# Swap by swap: a nanobody against a Lysinibacillus DUF2004 protein

The target was a DUF2004 domain-containing protein from an unclassified Lysinibacillus.

Target sequence (possibly one domain of the protein): MIPLKNYQFHTSLFGELDVPVDKGLFKNFTITLAGKEIETSLDIFDGILNDDNQAIVQKFLEHIPEMYQKAKSTLFANCHTDSVIAYFIQYVTEVIDEDEDYQKYLLETLSMVAVEEITNEALIDVLEPRCIRISANQLHQLDCVFDFSLDENYSDELLVVYFDENFEVYSISHES

Starting nanobody, numbered sequentially along the chain: EVQLVESGGGLVQAGGSLRLSCVASGIKIRYKRMAWYRQPPGNERDWVATIYRDDTDYADSVKGRFTVSRDNAKNTLYLQMNSLEPEDTATYYCWDRRNKIWGQGTLVTVSS

Predicted starting complex, target first:
């Protein structure tokens, strides 16, 4: 019988994790980021997992606050030019135009009095991280993925930001 | 607090119809991807139907017999089940994918 292997991770965001490696590295846990609890997961199946991956996962976990800020700034900087971000904003704008309750909620959240004041920048500014995933892409490279939304009770639209092993954004997608 | 409450299940003869309801609170189902699943006795939950905005989709086994719909004013999701077969016997659940919330379920028994 091959002995089970445990990976250990430590950050100020969650303290300590001790994760058994059994056909992969799988763990759901909560971190605190900017005063909010965010669901976080490790989802790396056995065929990709190696000792270098433990160090890469640890570095991703340590850099979550930096990547969060970089994600927000990247979305903000590209909210007029990136077609994926534009498509996400179009979905939100349709709901704003159609639903008086949603308009009221959003205006209160943005501290605005009229729908005409709402800008792309304002919408990006109030996006909240919903979950974070450390996984592997189809090229077997590890990535760290942030899901953003305005409010999961008013919309299922997500703006998803993908980070490579160098903590740089390599993809942005719209999921619904 | 998000809650989903299913109702409308019961005993029906093969060929009959039932309409299931799922009343939601804490969310606006108008803007949510909502689904129906079912769990036959002793089996896993199987996907039945999904609704998002004006788009609907169905499992092959129920296509043409079941219709998913919603009433936004009542914040209620529906599943109209026609031409019921004994194989449709299951506990039916509504599902809010984004919040990962299930209802408690409603039992449908189709007798031959």
């Amino acid at each position: 019988m091959i002995p089970l292997k445990n990976y250990q991770f430590h950050t100020s965001l969650f303290g300590e994790l001790d994760v058994p490696v059994d056909k992969g590295l799988f763990k759901n846990f909560t971190i605190t980021l900017a005063g909010k609890e965010i669901e976080t997961s490790l989802d790396i199946f056995d065929g990709i997992l190696n000792d270098d991956n433990q160090a890469i996962v640890q570095k991703f976990l340590e850099h979550i606050p930096e990547m969060y800020q970089k994600a927000k700034s990247t979305l903000f900087a590209n909210c007029h030019t990136d077609s994926v971000i534009a498509y996400f904003i179009q979905y939100v704008t349709e709901v704003i135009d159609e639903d008086e309750d949603y308009q009221k909620y959003l205006l209160e959240t943005l501290s605005m009095v009229a729908v005409e004041e709402i800008t792309n920048e304002a919408l990006i500014d109030v996006l909240e991280p919903r979950c974070i995933r450390i996984s592997a892409n189809q090229l077997h490279q590890l990535d760290c993925v942030f899901d953003f939304s305005l409010d999961e009770n008013y919309s299922d639209e997500l703006l998803v930001v993908y980070f490579d092993e160098n903590f740089e954004v390599y993809s942005i997608s719209h999921e619904s | 607090e998000v809650q989903l409450v299913e109702s409308g299940g019961g005993l029906v003869q093969a060929g009959g119809s039932l309409r299931l309801s799922c009343v939601a609170s804490g969310i606006k189902i108008r803007y949510k991807r909502m689904a129906w699943y079912r769990q036959p006795p002793g089996n896993e939950r199987d996907w039945v139907a999904t609704i998002y905005r004006d788009d609907t989709d169905y499992a092959d086994s129920v296509k043409g017999r079941f219709t998913v719909s919603r009433d936004n004013a009542k914040n209620t999701l529906y599943l109209q089940m026609n031409s019921l077969e004994p194989e449709d016997t299951a506990t039916y659940y509504c599902w809010d994918r984004r919040n990962k919330i299930w209802g408690q379920g409603t039992l449908v028994t189709v007798s031959s």

Every structure and binding effect here was computed rather than measured, so treat each as an informed guess.

## Trial 1: Gly26Asn and Asn99Arg

Versus the starting design, Gly26Asn with Asn99Arg was predicted to bind better. In the binder's CDR3, Arg99 kept the hydrogen bond that Asn99 had made to target Asn153, and its longer side chain also lay against target Glu152. In CDR1, Gly26 had hydrogen-bonded to the same Asn153 through its backbone, whereas Asn26 only grazed it.

A positive side chain beside a glutamate is a plausible source of the gain, but the swaps came together, so neither can take the credit. Both were carried forward, and this variant became the current lead.

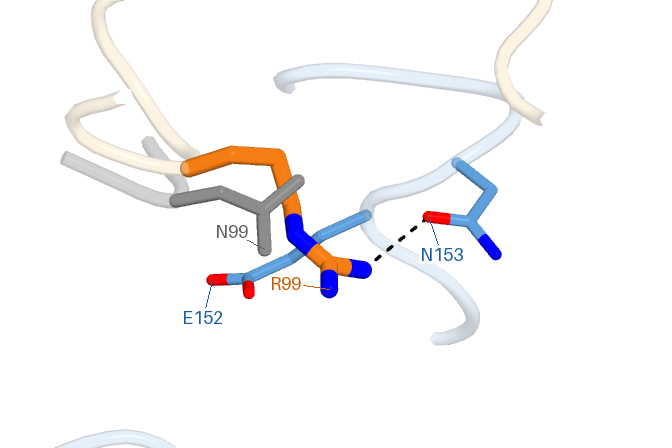
Asn99Arg beside target Glu152 and Asn153, with the old side chain in gray, the new one in orange and target residues in blue. Only one of the repeated predictions is pictured each time, with dashes for its possible hydrogen bonds; the text counts only contacts that most of the models share.

## Trial 2: Tyr52Arg and Arg97Lys

Tyr52Arg with Arg97Lys was a predicted regression from the current lead. Tyr52, in the binder's CDR2, had hydrogen-bonded to target Glu157 and rested against target Ser176. Arg52 kept only the Ser176 contact, and neighboring binder Arg53 lost its salt bridge to target Glu94. In CDR3, Arg97 had brushed Ser176, while Lys97 made no consistent contact.

Arginine might seem a natural partner for Glu157, but here it did not pair with it. The more substantial contact losses were in CDR2, though either swap could have contributed. Neither was kept.

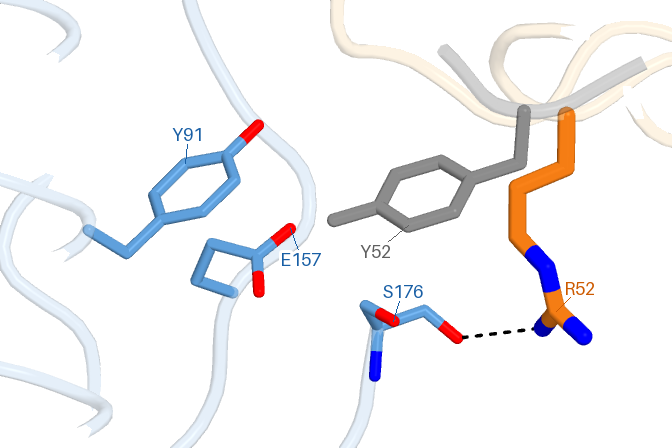
Tyr52Arg with target Tyr91, Glu157 and Ser176.

## Trial 3: Lys28Ser and Tyr31Lys

The variant with Lys28Ser and Tyr31Lys was modelled as a far looser binder than the current lead. It had no reliable bound position, so only the old contacts offered clues.

Both CDR1 residues had been heavily involved. Binder Lys28 had formed salt bridges with target Asp99 and Asp101, leaned on Tyr154 and made a backbone-to-backbone hydrogen bond with Asn153. Binder Tyr31 had covered Glu94, Val95 and Glu98 on a target helix, hydrogen-bonding to Glu98 and, backbone to backbone, to Asp156. Serine lacks lysine's reach and charge, and lysine lacks tyrosine's flat face, so either change could have been costly. Both were dropped.

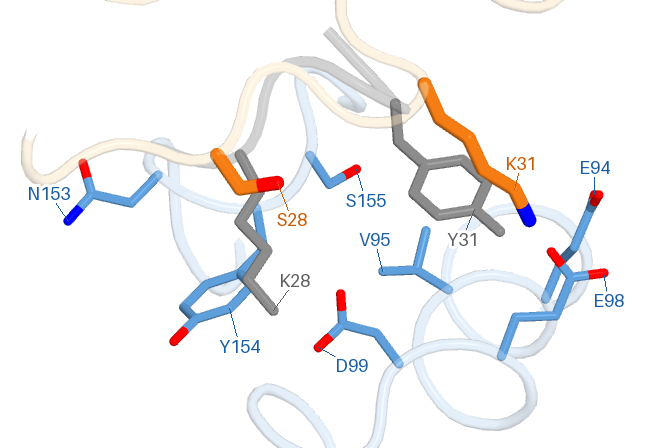
Tyr31Lys and Lys28Ser, laid onto the earlier design's pose, near target Glu94, Val95, Glu98, Asp99 and Tyr154.

## Trial 4: Tyr31Phe

For the Tyr31Phe variant, predicted affinity rose relative to the current lead. Binder Phe31 still sat against target Glu94, Val95 and Glu98, although the hydrogen bonds to Glu98 and the Asp156 backbone were gone.

This swap removed only a hydroxyl, which suggested that the ring was the useful part. A ring can cover a valine and the carbon stems of nearby glutamates, while a hydroxyl at an interface has to make up for the water it sheds. Phe31 was carried forward into the current lead.

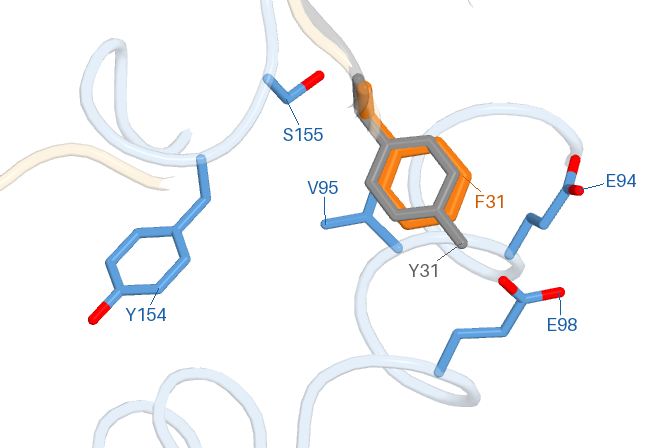
Tyr31Phe with target Glu94, Val95 and Glu98.

## Trial 5: Phe31Ile and Arg99Asp

The predicted outcome of Phe31Ile with Arg99Asp was a large loss of target engagement against the current lead. No convincing complex emerged.

Isoleucine is hydrophobic, but it is shorter than phenylalanine and branches near the backbone, so it may not have spanned target Glu94, Val95 and Glu98. Binder Asp99 put a negative charge where arginine had touched target Glu152 and bonded to Asn153, inviting repulsion. The trial could not separate these explanations, and both swaps were discarded.

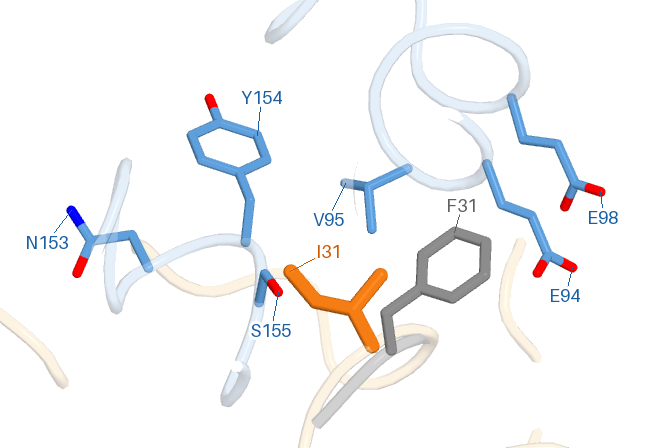
Phe31Ile, laid onto the earlier design's pose, near target Glu94, Val95 and Glu98.

## Trial 6: Arg30Lys and Arg99Lys

Versus the current lead, Arg30Lys with Arg99Lys was expected to bind better. In the binder's CDR1, Lys30 preserved the salt bridge to target Glu98. In CDR3, Lys99 preserved the contact with target Glu152 and the hydrogen bond to Asn153.

With the same partners before and after, the contacts did not explain the gain or show which swap supplied it. They did suggest that lysine could do arginine's job at both sites. The pair joined the current lead.

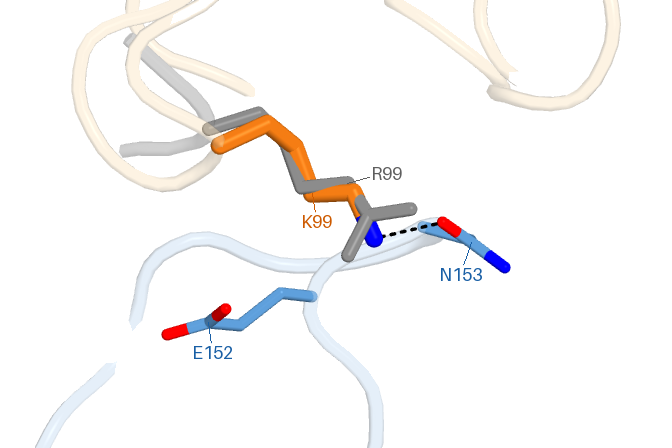
Arg99Lys beside target Glu152 and Asn153.

## Trial 7: Asn26Asp

Asn26Asp brought essentially no predicted change from the current lead. Like the asparagine, binder Asp26 only skimmed target Asn153. An added negative charge could be a liability against such an acidic surface, but this position was probably too peripheral for it to matter. Asn26 stayed.

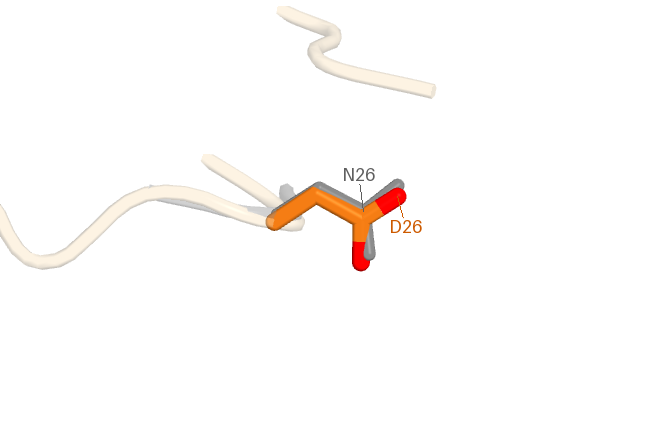
Asn26Asp, with no target residue close enough to be drawn.

## Trial 8: Ile27Gln and Arg53Lys

The variant with Ile27Gln and Arg53Lys was modelled as much looser than the current lead. Binder Gln27 lay against target Asn153, as isoleucine had. The clearer change was in CDR2, where Arg53 had rested on target Tyr91 and formed a salt bridge with Glu94, but Lys53 hardly reached either. Binder Arg97 also lost a hydrogen bond to the backbone of target Ser176.

Arginine's longer reach and flat guanidinium group may let it engage a ring and a carboxylate at once, so charge alone may not have sufficed. A cost from Gln27 could not be excluded. Neither swap was kept.

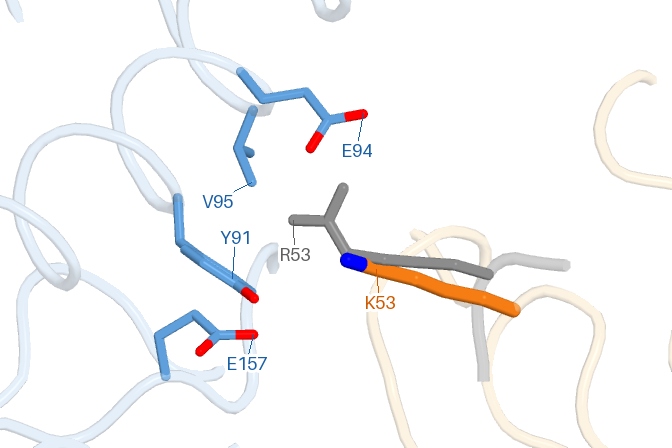
Arg53Lys with target Tyr91, Glu94, Val95 and Glu157.

## Trial 9: Tyr52Arg and Lys99Arg

For the variant with Tyr52Arg and Lys99Arg, predicted affinity fell relative to the current lead. This time binder Arg52 did form a salt bridge with target Glu157, along with a hydrogen bond to Tyr91. However, it gave up the tyrosine's contact with Ser176, and binder Arg53 no longer rested on Tyr91. Binder Arg99 had the same partners as lysine, and binder Lys28 gained packing against target Asp99.

Here and in trial 2, Arg52 coincided with a lost Arg53 contact, hinting that adjacent arginines interfered with each other. Still, Tyr52Arg was not tested alone, and Lys99Arg undid part of trial 6. Both swaps were dropped.

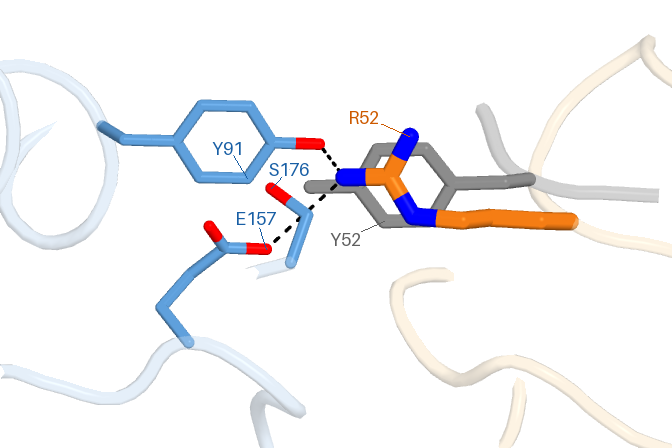
Tyr52Arg near target Tyr91, Glu157 and Ser176.

## Trial 10: Arg33Asn and Arg98Val

The predicted outcome of Arg33Asn with Arg98Val was a large loss relative to the current lead, and the binder could not be placed with confidence.

Arg33, in the binder's CDR1, had hydrogen-bonded through its backbone to target Asp156. Arg98, in CDR3, had stretched across target Glu152, Asp156 and Leu158 and bonded to the Asp156 backbone. Valine could offer neither that reach nor a side-chain hydrogen bond. Asparagine could in principle keep a backbone bond, but together the swaps removed considerable positive charge near an acidic loop. Their separate costs were unknown, and neither was kept.

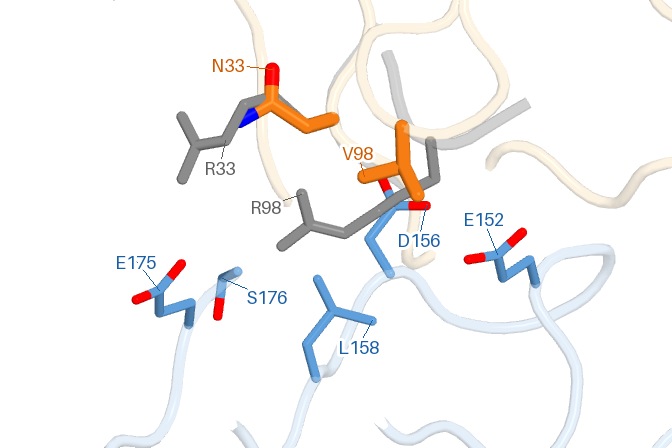
Arg98Val and Arg33Asn with target Glu152, Asp156, Leu158, Glu175 and Ser176.

## Trial 11: Phe31Leu

Versus the current lead, Phe31Leu was predicted to bind worse. Binder Leu31 held on to target Val95 but no longer covered Glu94 or Glu98. Binder Lys30 switched its salt bridge from target Glu98 to Asp99, binder Arg53 lost its bridge to Glu94, and binder Arg98 came away from Glu152.

Hydrophobicity alone was apparently not enough. The broad ring may have helped seat the binder so that surrounding charges met their partners. Phe31 stayed.

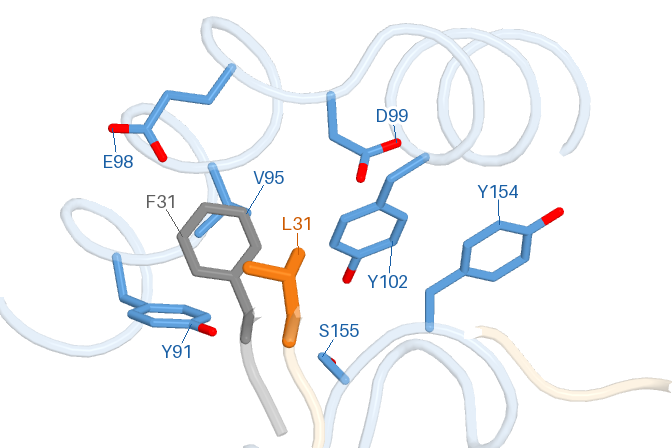
Phe31Leu with target Tyr91, Val95, Glu98 and Asp99.

## Trial 12: Ile27Gly

Ile27Gly was a computed regression from the current lead. Binder Ile27 had nestled against target Asn153, whereas glycine made only glancing contact with Asn153 and Tyr154. Removing the side chain cost packing and may also have made CDR1 more flexible right beside Lys28. The isoleucine was retained.

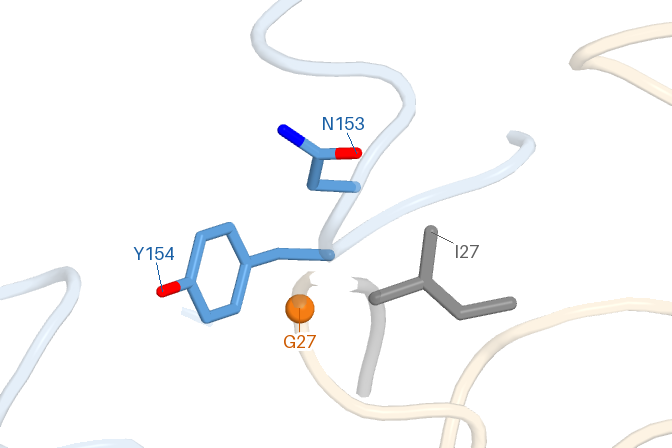
Ile27Gly beside target Asn153 and Tyr154.

## Trial 13: Lys28Ile

The Lys28Ile variant was modelled as far looser than the current lead, with no dependable binding arrangement. Isoleucine could not replace binder Lys28's salt bridges to target Asp99 and Asp101. Its branched shape may also have suited the contacts with target Tyr154 and the Asn153 backbone poorly.

As a lone swap, it showed that changing this lysine was enough to upset the predicted complex. It was discarded.

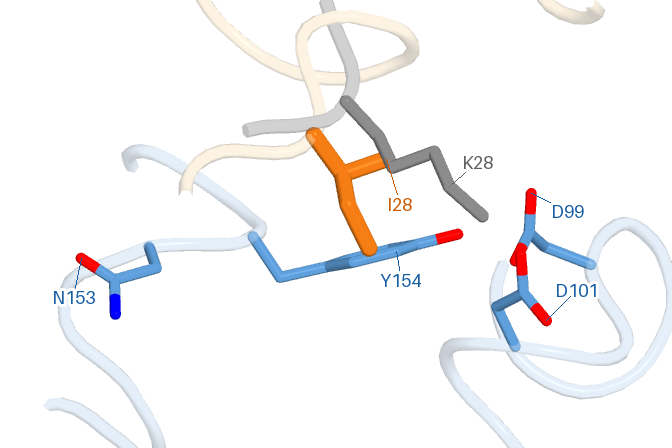
Lys28Ile, with target Asp99, Asp101, Asn153 and Tyr154.

## Trial 14: Phe31Tyr and Asp54Lys

For the variant with Phe31Tyr and Asp54Lys, predicted affinity fell below that of the current lead. Position 54, in the binder's CDR2, made no lasting target contact with either side chain. Binder Tyr31 left the Glu94, Val95 and Glu98 patch to lie against target Asp99, Tyr102 and Tyr154, hydrogen-bonding to Asp99.

Binder Lys28 lost its salt bridges to target Asp99 and Asp101, and binder Ile27 slipped off Asn153. New contacts apparently did not compensate: binder Lys28 bonded to target Tyr154, Lys30 paired with target Asp99, and Tyr52 touched target Asp156. The result agreed with the preference for phenylalanine in trial 4, though Lys54 may have acted indirectly. Neither swap was kept.

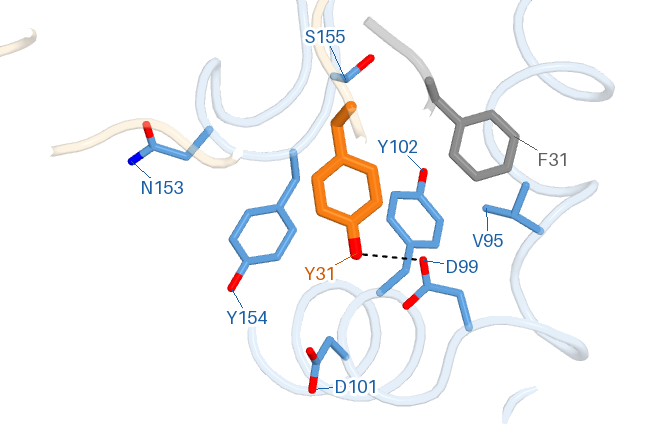
Phe31Tyr among target Val95, Asp99, Asp101, Tyr102 and Tyr154.

## Trial 15: Lys28Tyr

The predicted outcome of Lys28Tyr was a large loss of engagement compared with the current lead. Binder Tyr28 kept the backbone hydrogen bond with target Asn153 and the packing on Tyr154, but the salt bridges to Asp99 and Asp101 disappeared. Binder Arg53 also lost its bridge to target Glu94, and binder Arg98 its contact with Glu152.

Since the other contacts at position 28 survived, the missing positive charge was the likeliest cause, consistent with the serine and isoleucine variants. Lys28 stayed.

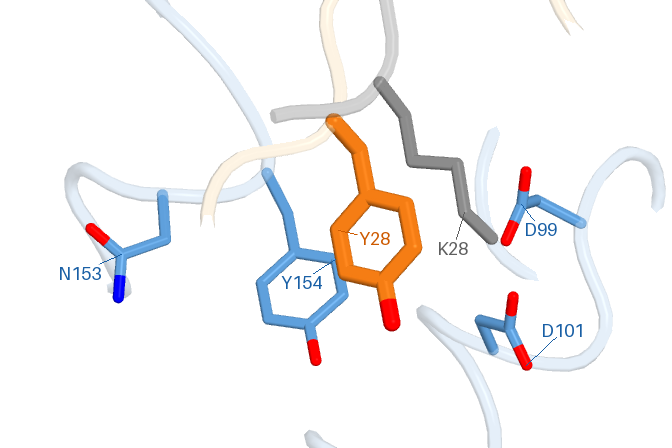
Lys28Tyr, with target Asp99, Asp101, Asn153 and Tyr154.

## The best design

The best design came from trial 6 and differed from the start by Gly26Asn, Arg30Lys, Tyr31Phe and Asn99Lys. It was predicted to bind far better than the starting nanobody, with moderate confidence in the modelled interface.

Final sequence: EVQLVESGGGLVQAGGSLRLSCVASNIKIKFKRMAWYRQPPGNERDWVATIYRDDTDYADSVKGRFTVSRDNAKNTLYLQMNSLEPEDTATYYCWDRRKKIWGQGTLVTVSS

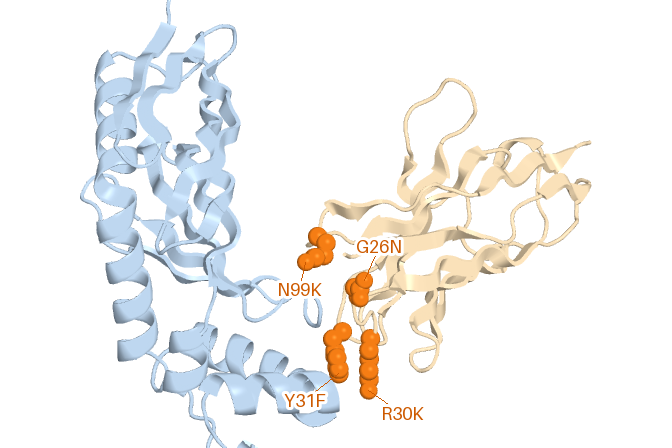
The whole final complex, with the target in pale blue, the binder in pale orange and side chains that differ from the start as orange spheres.

## What this target wanted from a binder

The predictions favored well-placed positive side chains around an aromatic ring. The firmest evidence was in the binder's CDR1: lysine at 28 for target Asp99 and Asp101, phenylalanine at 31 for target Glu94, Val95 and Glu98, and isoleucine over glycine at 27 for target Asn153. Position 26 accepted asparagine or aspartate about equally.

Paired swaps gave softer support for binder Tyr52 at target Glu157 and Ser176, Arg53 at Tyr91 and Glu94, and Arg33 and Arg98 around Asp156. Lysine and arginine made the same contacts at binder positions 30 and 99, with the double lysine preferred. Binder Lys32 also formed a salt bridge with target Asp156, but was never varied.

The predictions argued against removing the charge at binder position 28, trading the ring at 31 for an aliphatic side chain, or giving that ring a hydroxyl. More tentatively, they disfavored arginine at 52, lysine at 53, valine at 98 and aspartate at 99. Even on this acidic surface, shape and placement appeared to matter alongside charge.